# Fitting a helical minibinder to ABO_0585

How can a few helices grip a surface that mixes greasy side chains, histidine and proline rings, and exposed polar backbone? Covering nonpolar atoms is generally favorable, but any polar group buried along with them gives up water and needs a new partner. This is the problem posed by the target, the UPF0102 protein ABO_0585 from Oceanospirillales.

Target sequence: MPLLRSKKNTGRDAEKRAAKWLTGQGLSIVERNFHCRQGEIDLILLDQETLVFTEVRWRKHQSYGGALASVDQHKQRRLINAAQHFLARHPEHHHRPCRFDVLGMEPDSQQAVLYQWIQNAFYSE

Starting binder, 66 residues: DLEEKIRLGEELLRFFTREFDRIVRAARGEIPKSREELRRDVASFRMRFRVFLKFLGRLLEEIARA

Co-folded model of the target and the binder:
Amino acid sequence: MPLLRSKKNTGRDAEKRAAKWLTGQGLSIVERNFHCRQGEIDLILLDQETLVFTEVRWRKHQSYGGALASVDQHKQRRLINAAQHFLARHPEHHHRPCRFDVLGMEPDSQQAVLYQWIQNAFYSE
Amino acid sequence: DLEEKIRLGEELLRFFTREFDRIVRAARGEIPKSREELRRDVASFRMRFRVFLKFLGRLLEEIARA
Repeated sequence: MPLLRSKKNTGRDAEKRAAKWLTGQGLSIVERNFHCRQGEIDLILLDQETLVFTEVRWRKHQSYGGALASVDQHKQRRLINAAQHFLARHPEHHHRPCRFDVLGMEPDSQQAVLYQWIQNAFYSE
Repeated sequence: DLEEKIRLGEELLRFFTREFDRIVRAARGEIPKSREELRRDVASFRMRFRVFLKFLGRLLEEIARA
């Protein structure tokens, strides 16, 4: 099995596939790979007027519980903090409703990907 | 530019005032909303309003210095 990319490039490929799939669902990209001291957000999108903070999860094997094997409370807090920092830098988005989604991705067969999109996976409280 | 920030602050303050009113009216049963919808609205409002208050505080400091 030829691995021609680093782990960093592999994660970037998963994010690119997620972005393409979500835009195919009617969402538009606001920002990719948002980083701040308190955490990071893989994808920030718009679903009509709603700002969607999205965690992308990739699984190599179906033997694990699905892609939604919990976003633990610590990760949820980091995502919420990062979202707040994004909003602080973008007052033009303060009027928008916000939600947190998870997009799970796992292989179904050779070169096929199974997508599991959970909207409102958790709340900011 | 300070004047642009003031204008934005005014617009957002009016927006949050209206959104708060809608949340309260929904909580009072005056607007039909499910419990799930109300929880989402409150969570979103709290997060955005906290960030807005920090913006407003910094804006007021700038006004005081001008």

All structures and effects on binding described here are computed rather than measured, so they may be mistaken. Each candidate makes one swap in the template, meaning the best binder so far, and is compared with it.

## Helix 2 beside the target's Q84

The binder's R50, on helix 2, only grazes the target's Q84 and E125. What does R50A do?

Prediction: The modelled interaction stays about the same, and the template is kept. Alanine retains a faint contact with the target's Q84, which suggests that arginine's length and charge add little here.

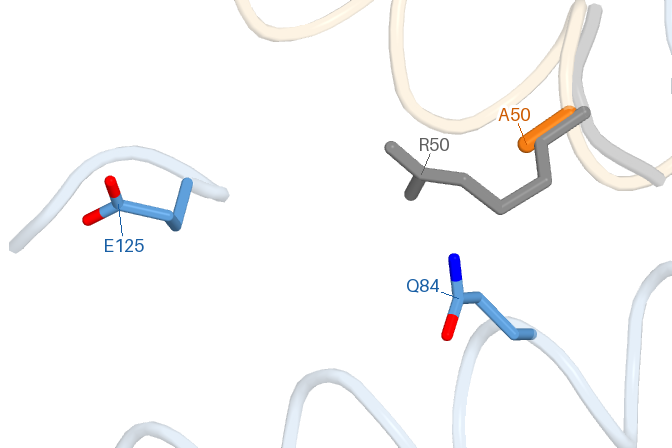
R50A near the target's Q84 and E125, with the old side chain gray, the new one orange and target residues blue. Throughout, dashed lines are the polar contacts of just the one model drawn; some don't hold up in repeat predictions, and the text doesn't count them.

## The histidine loop and the target's tail

On helix 1, the binder's L12 rests against the target's H94. How does a candidate with L12W fare?

Prediction: The modelled interaction gets weaker. The tryptophan cannot be placed reliably, so its contacts are unknown; its rigid double ring may fit poorly where leucine sits.

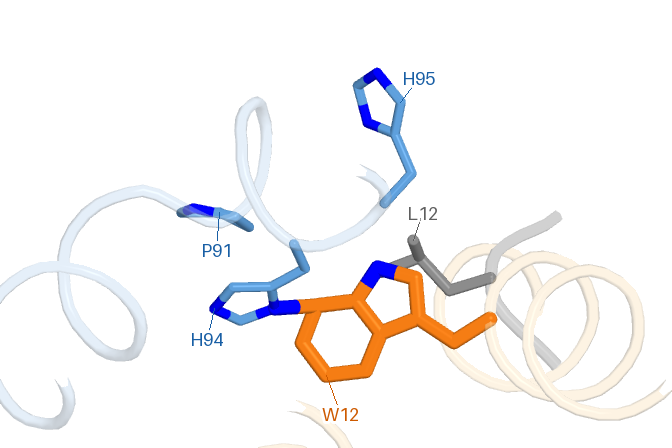
L12W beside the target's P91, H94 and H95.

The binder's R39, on helix 2, lies against Y123 in the target's tail. What follows from R39V?

Prediction: Little changes in the modelled interaction, and the swap is not adopted. Valine still meets the target's Y123, although the binder's E36 loses its hydrogen bond to that residue. Neither this bond nor the arginine's charge appears essential.

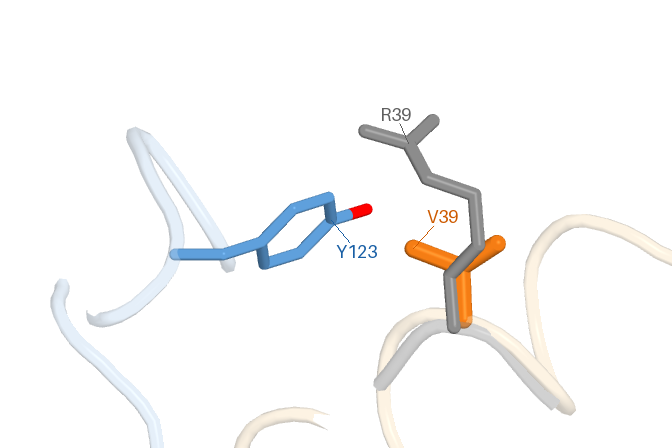
R39V with the target's Y123.

## The middle of helix 2

The binder's M47 nestles among the target's Q84, C98, F100 and S124. What is the effect of M47F?

Prediction: This swap weakens the modelled interaction and leaves the pose uncertain. Both side chains are nonpolar, so shape is the likely issue: methionine can bend into a space that a flat ring may not fit.

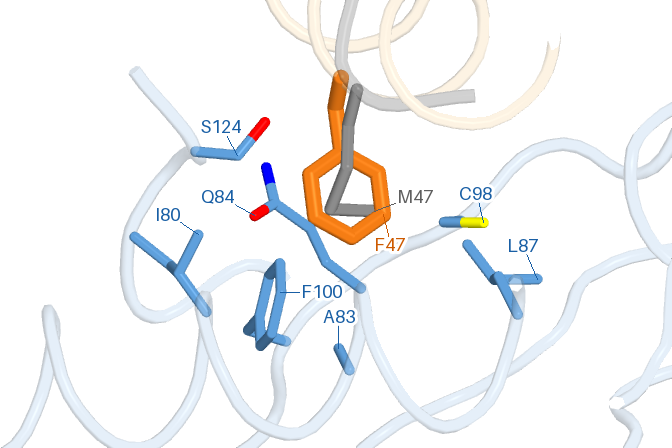
M47F among target residues including Q84, C98, F100 and S124.

The binder's S44 forms a hydrogen bond with the backbone of the target's C98, in a strand. What happens with S44R?

Prediction: The modelled interaction becomes far weaker, and no dependable arrangement emerges. A serine that reaches the target's backbone must sit close to it, probably leaving too little room for arginine.

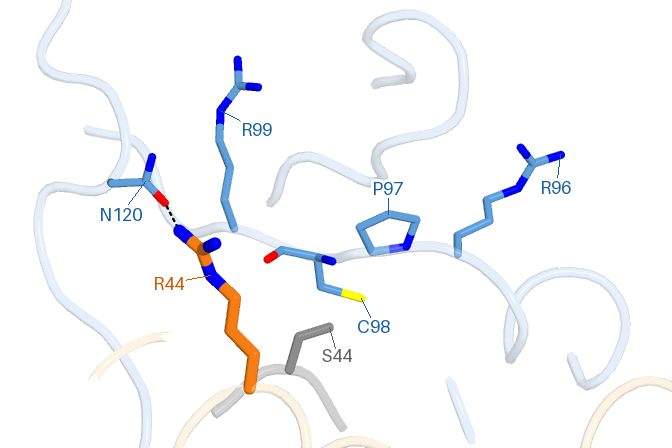
S44R near target residues including R96, P97 and C98.

The binder's R48 hydrogen-bonds to the backbone of the target's H94 and R96 and lies along its R96 and C98. How does R48N compare?

Prediction: A much weaker modelled interaction results, with no trustworthy pose. Arginine carries several hydrogen-bond donors, well suited to backbone carbonyls, at the end of a long chain. Asparagine is probably too short to reach the same partners.

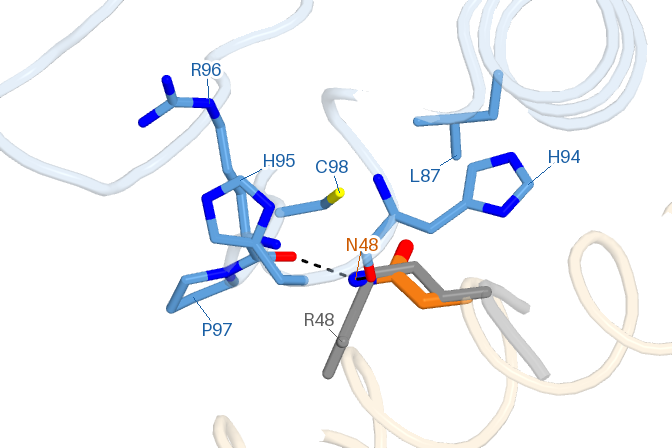
R48N with target residues including H94, R96 and C98.

## Around the target's P91 and H94

The binder's L8, on helix 1, leans on the target's P91. What comes of L8Y?

Prediction: The candidate's modelled interaction is weaker. Where the tyrosine settles is unclear, but a compact aliphatic side chain may suit the proline ring better than a larger aromatic one with a polar tip.

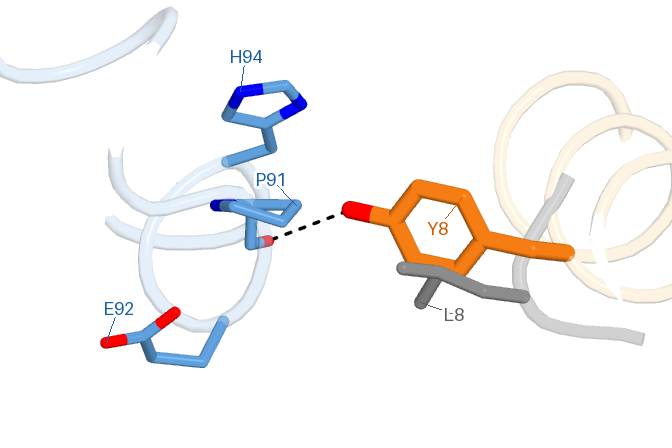
L8Y beside the target's P91, E92 and H94.

On helix 2, the binder's F52 just brushes the target's H94. Does F52L make a difference?

Prediction: The modelled interaction holds roughly steady, and phenylalanine stays in the template. Leucine makes a similar glancing contact with the target's H94, so an aromatic ring seems optional.

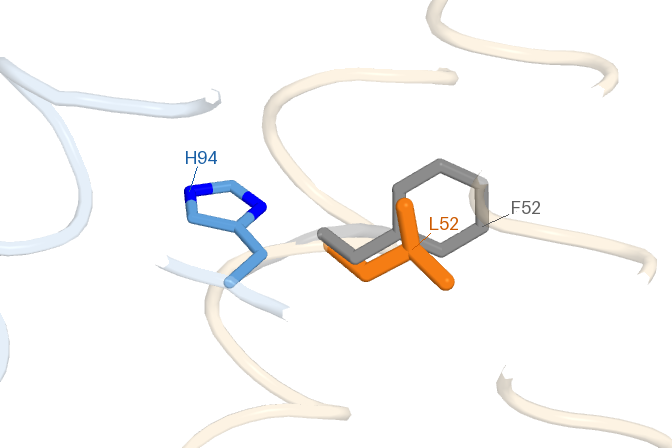
F52L with the target's H94.

A turn farther along, the binder's F55 sits against the target's P91. How does the interface respond to F55W?

Prediction: The modelled interaction gets stronger, and this candidate becomes the template. Tryptophan keeps the contact with the target's P91 and also reaches its H94. The broader ring plausibly helps by covering both residues at once.

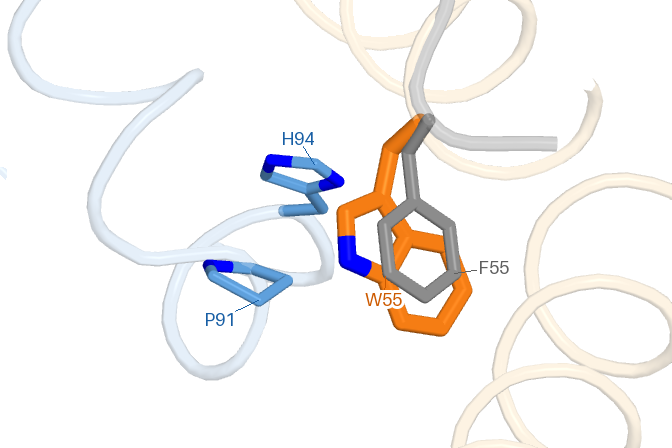
F55W beside the target's P91 and H94.

## The target's C-terminus

The binder's R46, on helix 2, makes only light contact with the target's terminal E125. What does R46Y bring?

Prediction: The modelled interaction weakens. Tyrosine touches the target's E125 just as lightly, so the contacts do not explain the result. One possibility is a lost attraction between arginine and this acidic chain end.

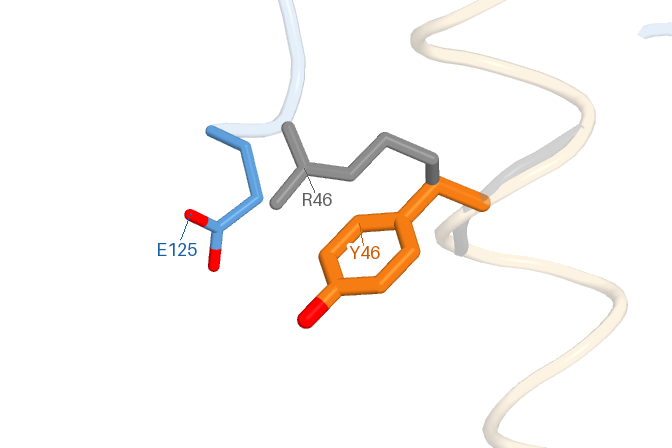
R46Y with the target's E125.

## Along the target's H94 to R96

In the current template, the binder's L12 contacts both H94 and H95 of the target. Where does L12Y leave the design?

Prediction: Its modelled interaction is far weaker, and the new ring's position is unresolved. Together with L12W, this suggests that the site accommodates large aromatic side chains poorly.

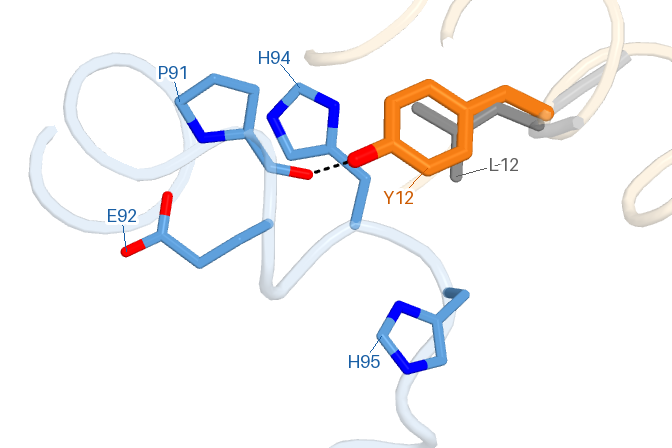
L12Y near the target's P91, E92, H94 and H95.

The binder's R48 still bonds to the backbone of the target's H94 and R96. What happens when R48Q puts glutamine there?

Prediction: The modelled interaction loses much of its strength, and no reliable pose is found. Glutamine is longer than asparagine, yet neither amide replaces arginine, whose combination of reach, charge and donors probably matters.

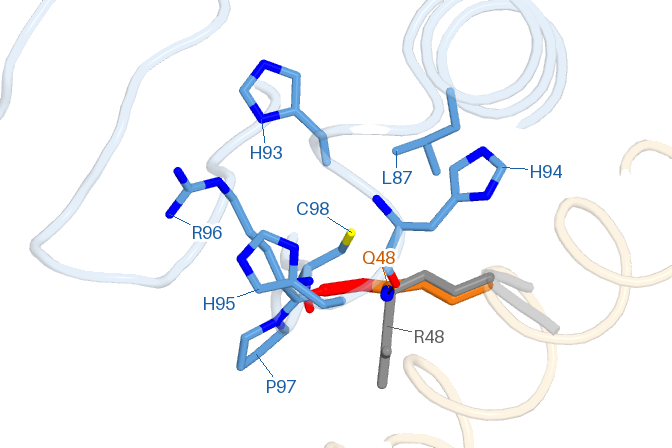
R48Q among target residues including H94, R96 and C98.

## The periphery

The binder's R18, on helix 1, has no lasting contact with the target. What is the result of R18A?

Prediction: The swap strengthens the modelled interaction and joins F55W in the template. Alanine makes no steady contact either, so the interface offers no direct explanation. Its strong helix preference or the removal of a positive charge might contribute.

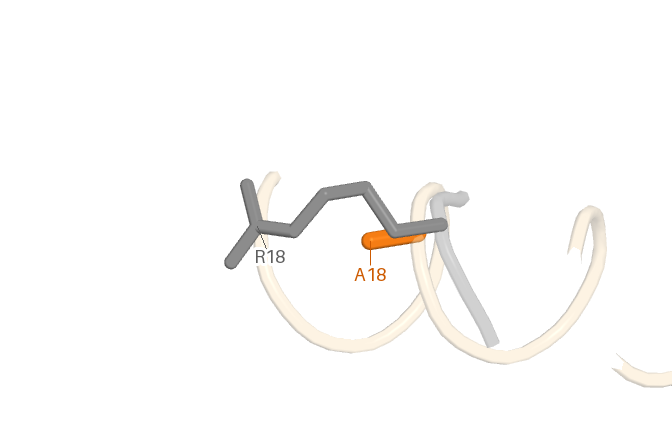
R18A, with no target residue near enough to be drawn.

## The surface around the target's Q84

The binder's R50 now skims only the target's Q84. How does R50K perform?

Prediction: The modelled interaction is essentially unchanged, and the template stands. Lysine has no consistent target contact. As with alanine, the result suggests that this position contributes little.

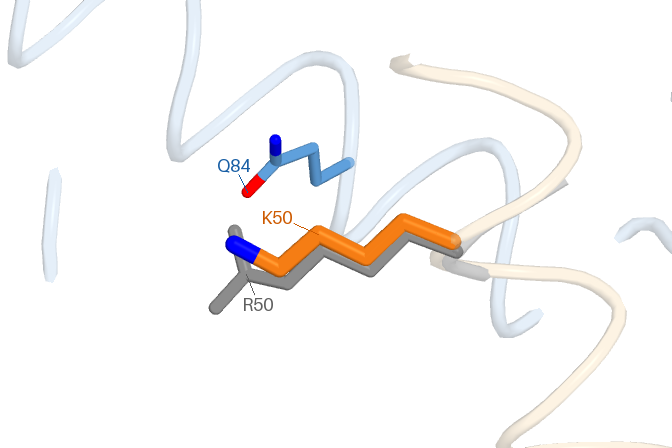
R50K with the target's Q84.

The binder's M47 remains surrounded by the target's Q84, C98, F100 and S124. What does M47R do?

Prediction: The modelled interaction gets much weaker, leaving no pose to trust. Arginine is flexible, but it would probably bury a bulky charged group in a largely nonpolar hollow. Taken with M47F, this points to a need for both suitable shape and nonpolar character.

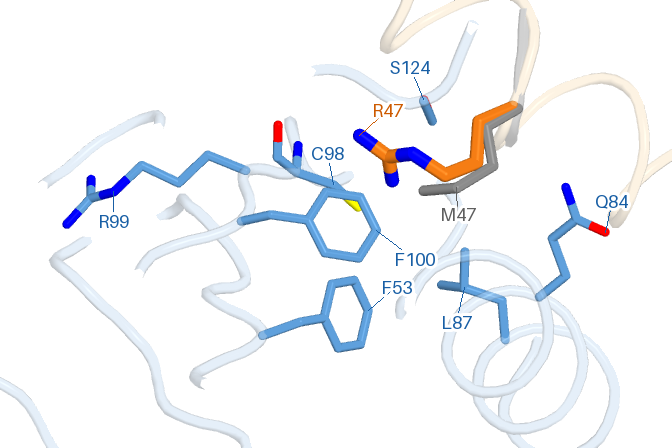
M47R laid onto the earlier design's pose, near target residues including Q84, C98, F100 and S124.

## The target's H95

The binder's F15, on helix 1, lies against the target's H95. What follows from F15K?

Prediction: A stronger modelled interaction results, and the swap is carried forward with F55W and R18A. Lysine still rests on the target's H95, so the contacts alone do not account for the gain. Its hydrocarbon stem may preserve the packing while its charged tip faces water.

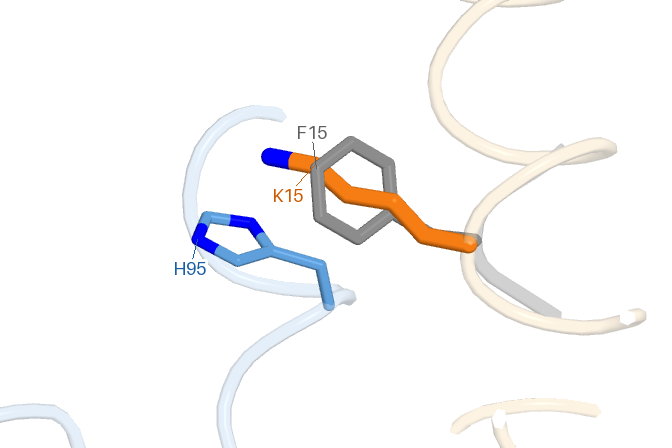
F15K with the target's H95.

## The target's helix and adjoining loop

On helix 2, the binder's V51 fits against the target's Q84, L87, A88 and H94. How does V51S fare?

Prediction: The modelled interaction weakens sharply. Serine hydrogen-bonds to the backbone of the target's Q84 and still touches its L87, which the binder's M47 now also reaches. Packing against the target's A88 and H94 is gone, however, and the new bond apparently cannot repay the loss of nonpolar coverage.

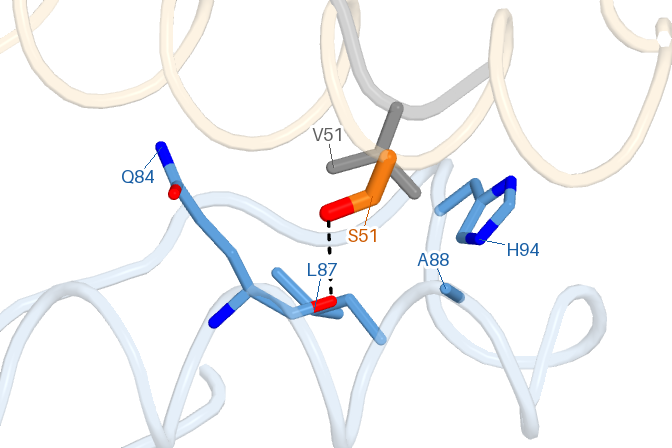
V51S among the target's Q84, L87, A88 and H94.

In this template, the binder's F52 presses against the target's H94. What is the effect of F52T?

Prediction: The modelled interaction comes out about even, so the swap is left out. Threonine forms a hydrogen bond with the target's H94, while the binder's W55 loses its contact with that histidine. The gain and losses may cancel.

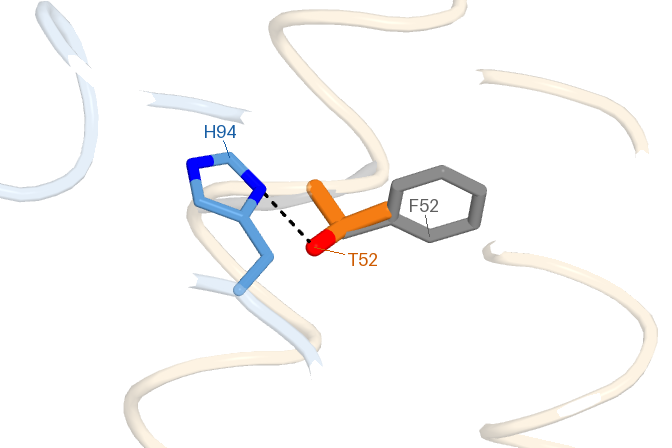
F52T beside the target's H94.

The binder's L12 still touches the target's H94 and H95, now with the binder's K15 a turn away. What does L12Y do in this setting?

Prediction: The modelled interaction is again far weaker. Tyrosine hydrogen-bonds to the backbone of the target's P91 and E92 and lies against both, as well as its H94 and H95, but the binder's L8 loses contact with the target's P91. The ring may displace helix 1, so that added contacts come with a poorer overall fit.

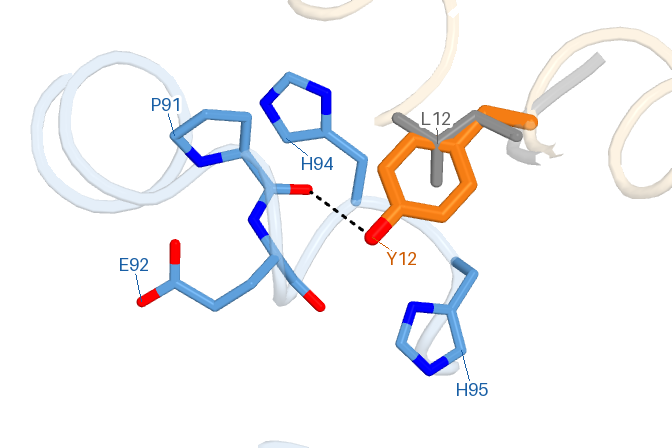
L12Y with the target's P91, E92, H94 and H95.

## The whole interface

The best design carries F15K, R18A and F55W, and its modelled interaction is far stronger than that of the starting binder, with a confidently predicted interface.

Final sequence: DLEEKIRLGEELLRKFTAEFDRIVRAARGEIPKSREELRRDVASFRMRFRVFLKWLGRLLEEIARA

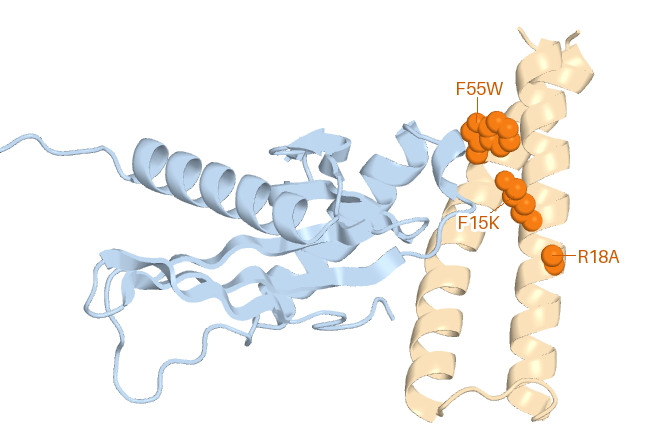
The final complex, with the target pale blue, the binder pale orange and the side chains changed by F15K, R18A and F55W as orange spheres.

## What this target wants from a binder

The predictions favor a binder anchored by the middle of helix 2. Its small S44 and long, charged R48 hydrogen-bond to the target's backbone, at C98 and at H94 and R96 respectively. Beside them, the binder's flexible M47 and compact V51 supply nonpolar packing against the target's strand and helix.

Around the target's P91, H94 and H95, the favored binder residues are leucine at 8 and 12, lysine at 15 and tryptophan at 55. Alanine is preferred at binder position 18, for reasons the contacts leave open, and arginine at 46, which in the final design bonds to the backbone of the target's E125. Binder positions 39, 50 and 52 tolerate the swaps tried.

The predictions argue against aromatic rings at binder positions 8, 12, 46 and 47, arginine at 44 or 47, shorter amides at 48, and serine at 51. They also discourage trading established nonpolar packing at 12 or 51 for a new hydrogen bond.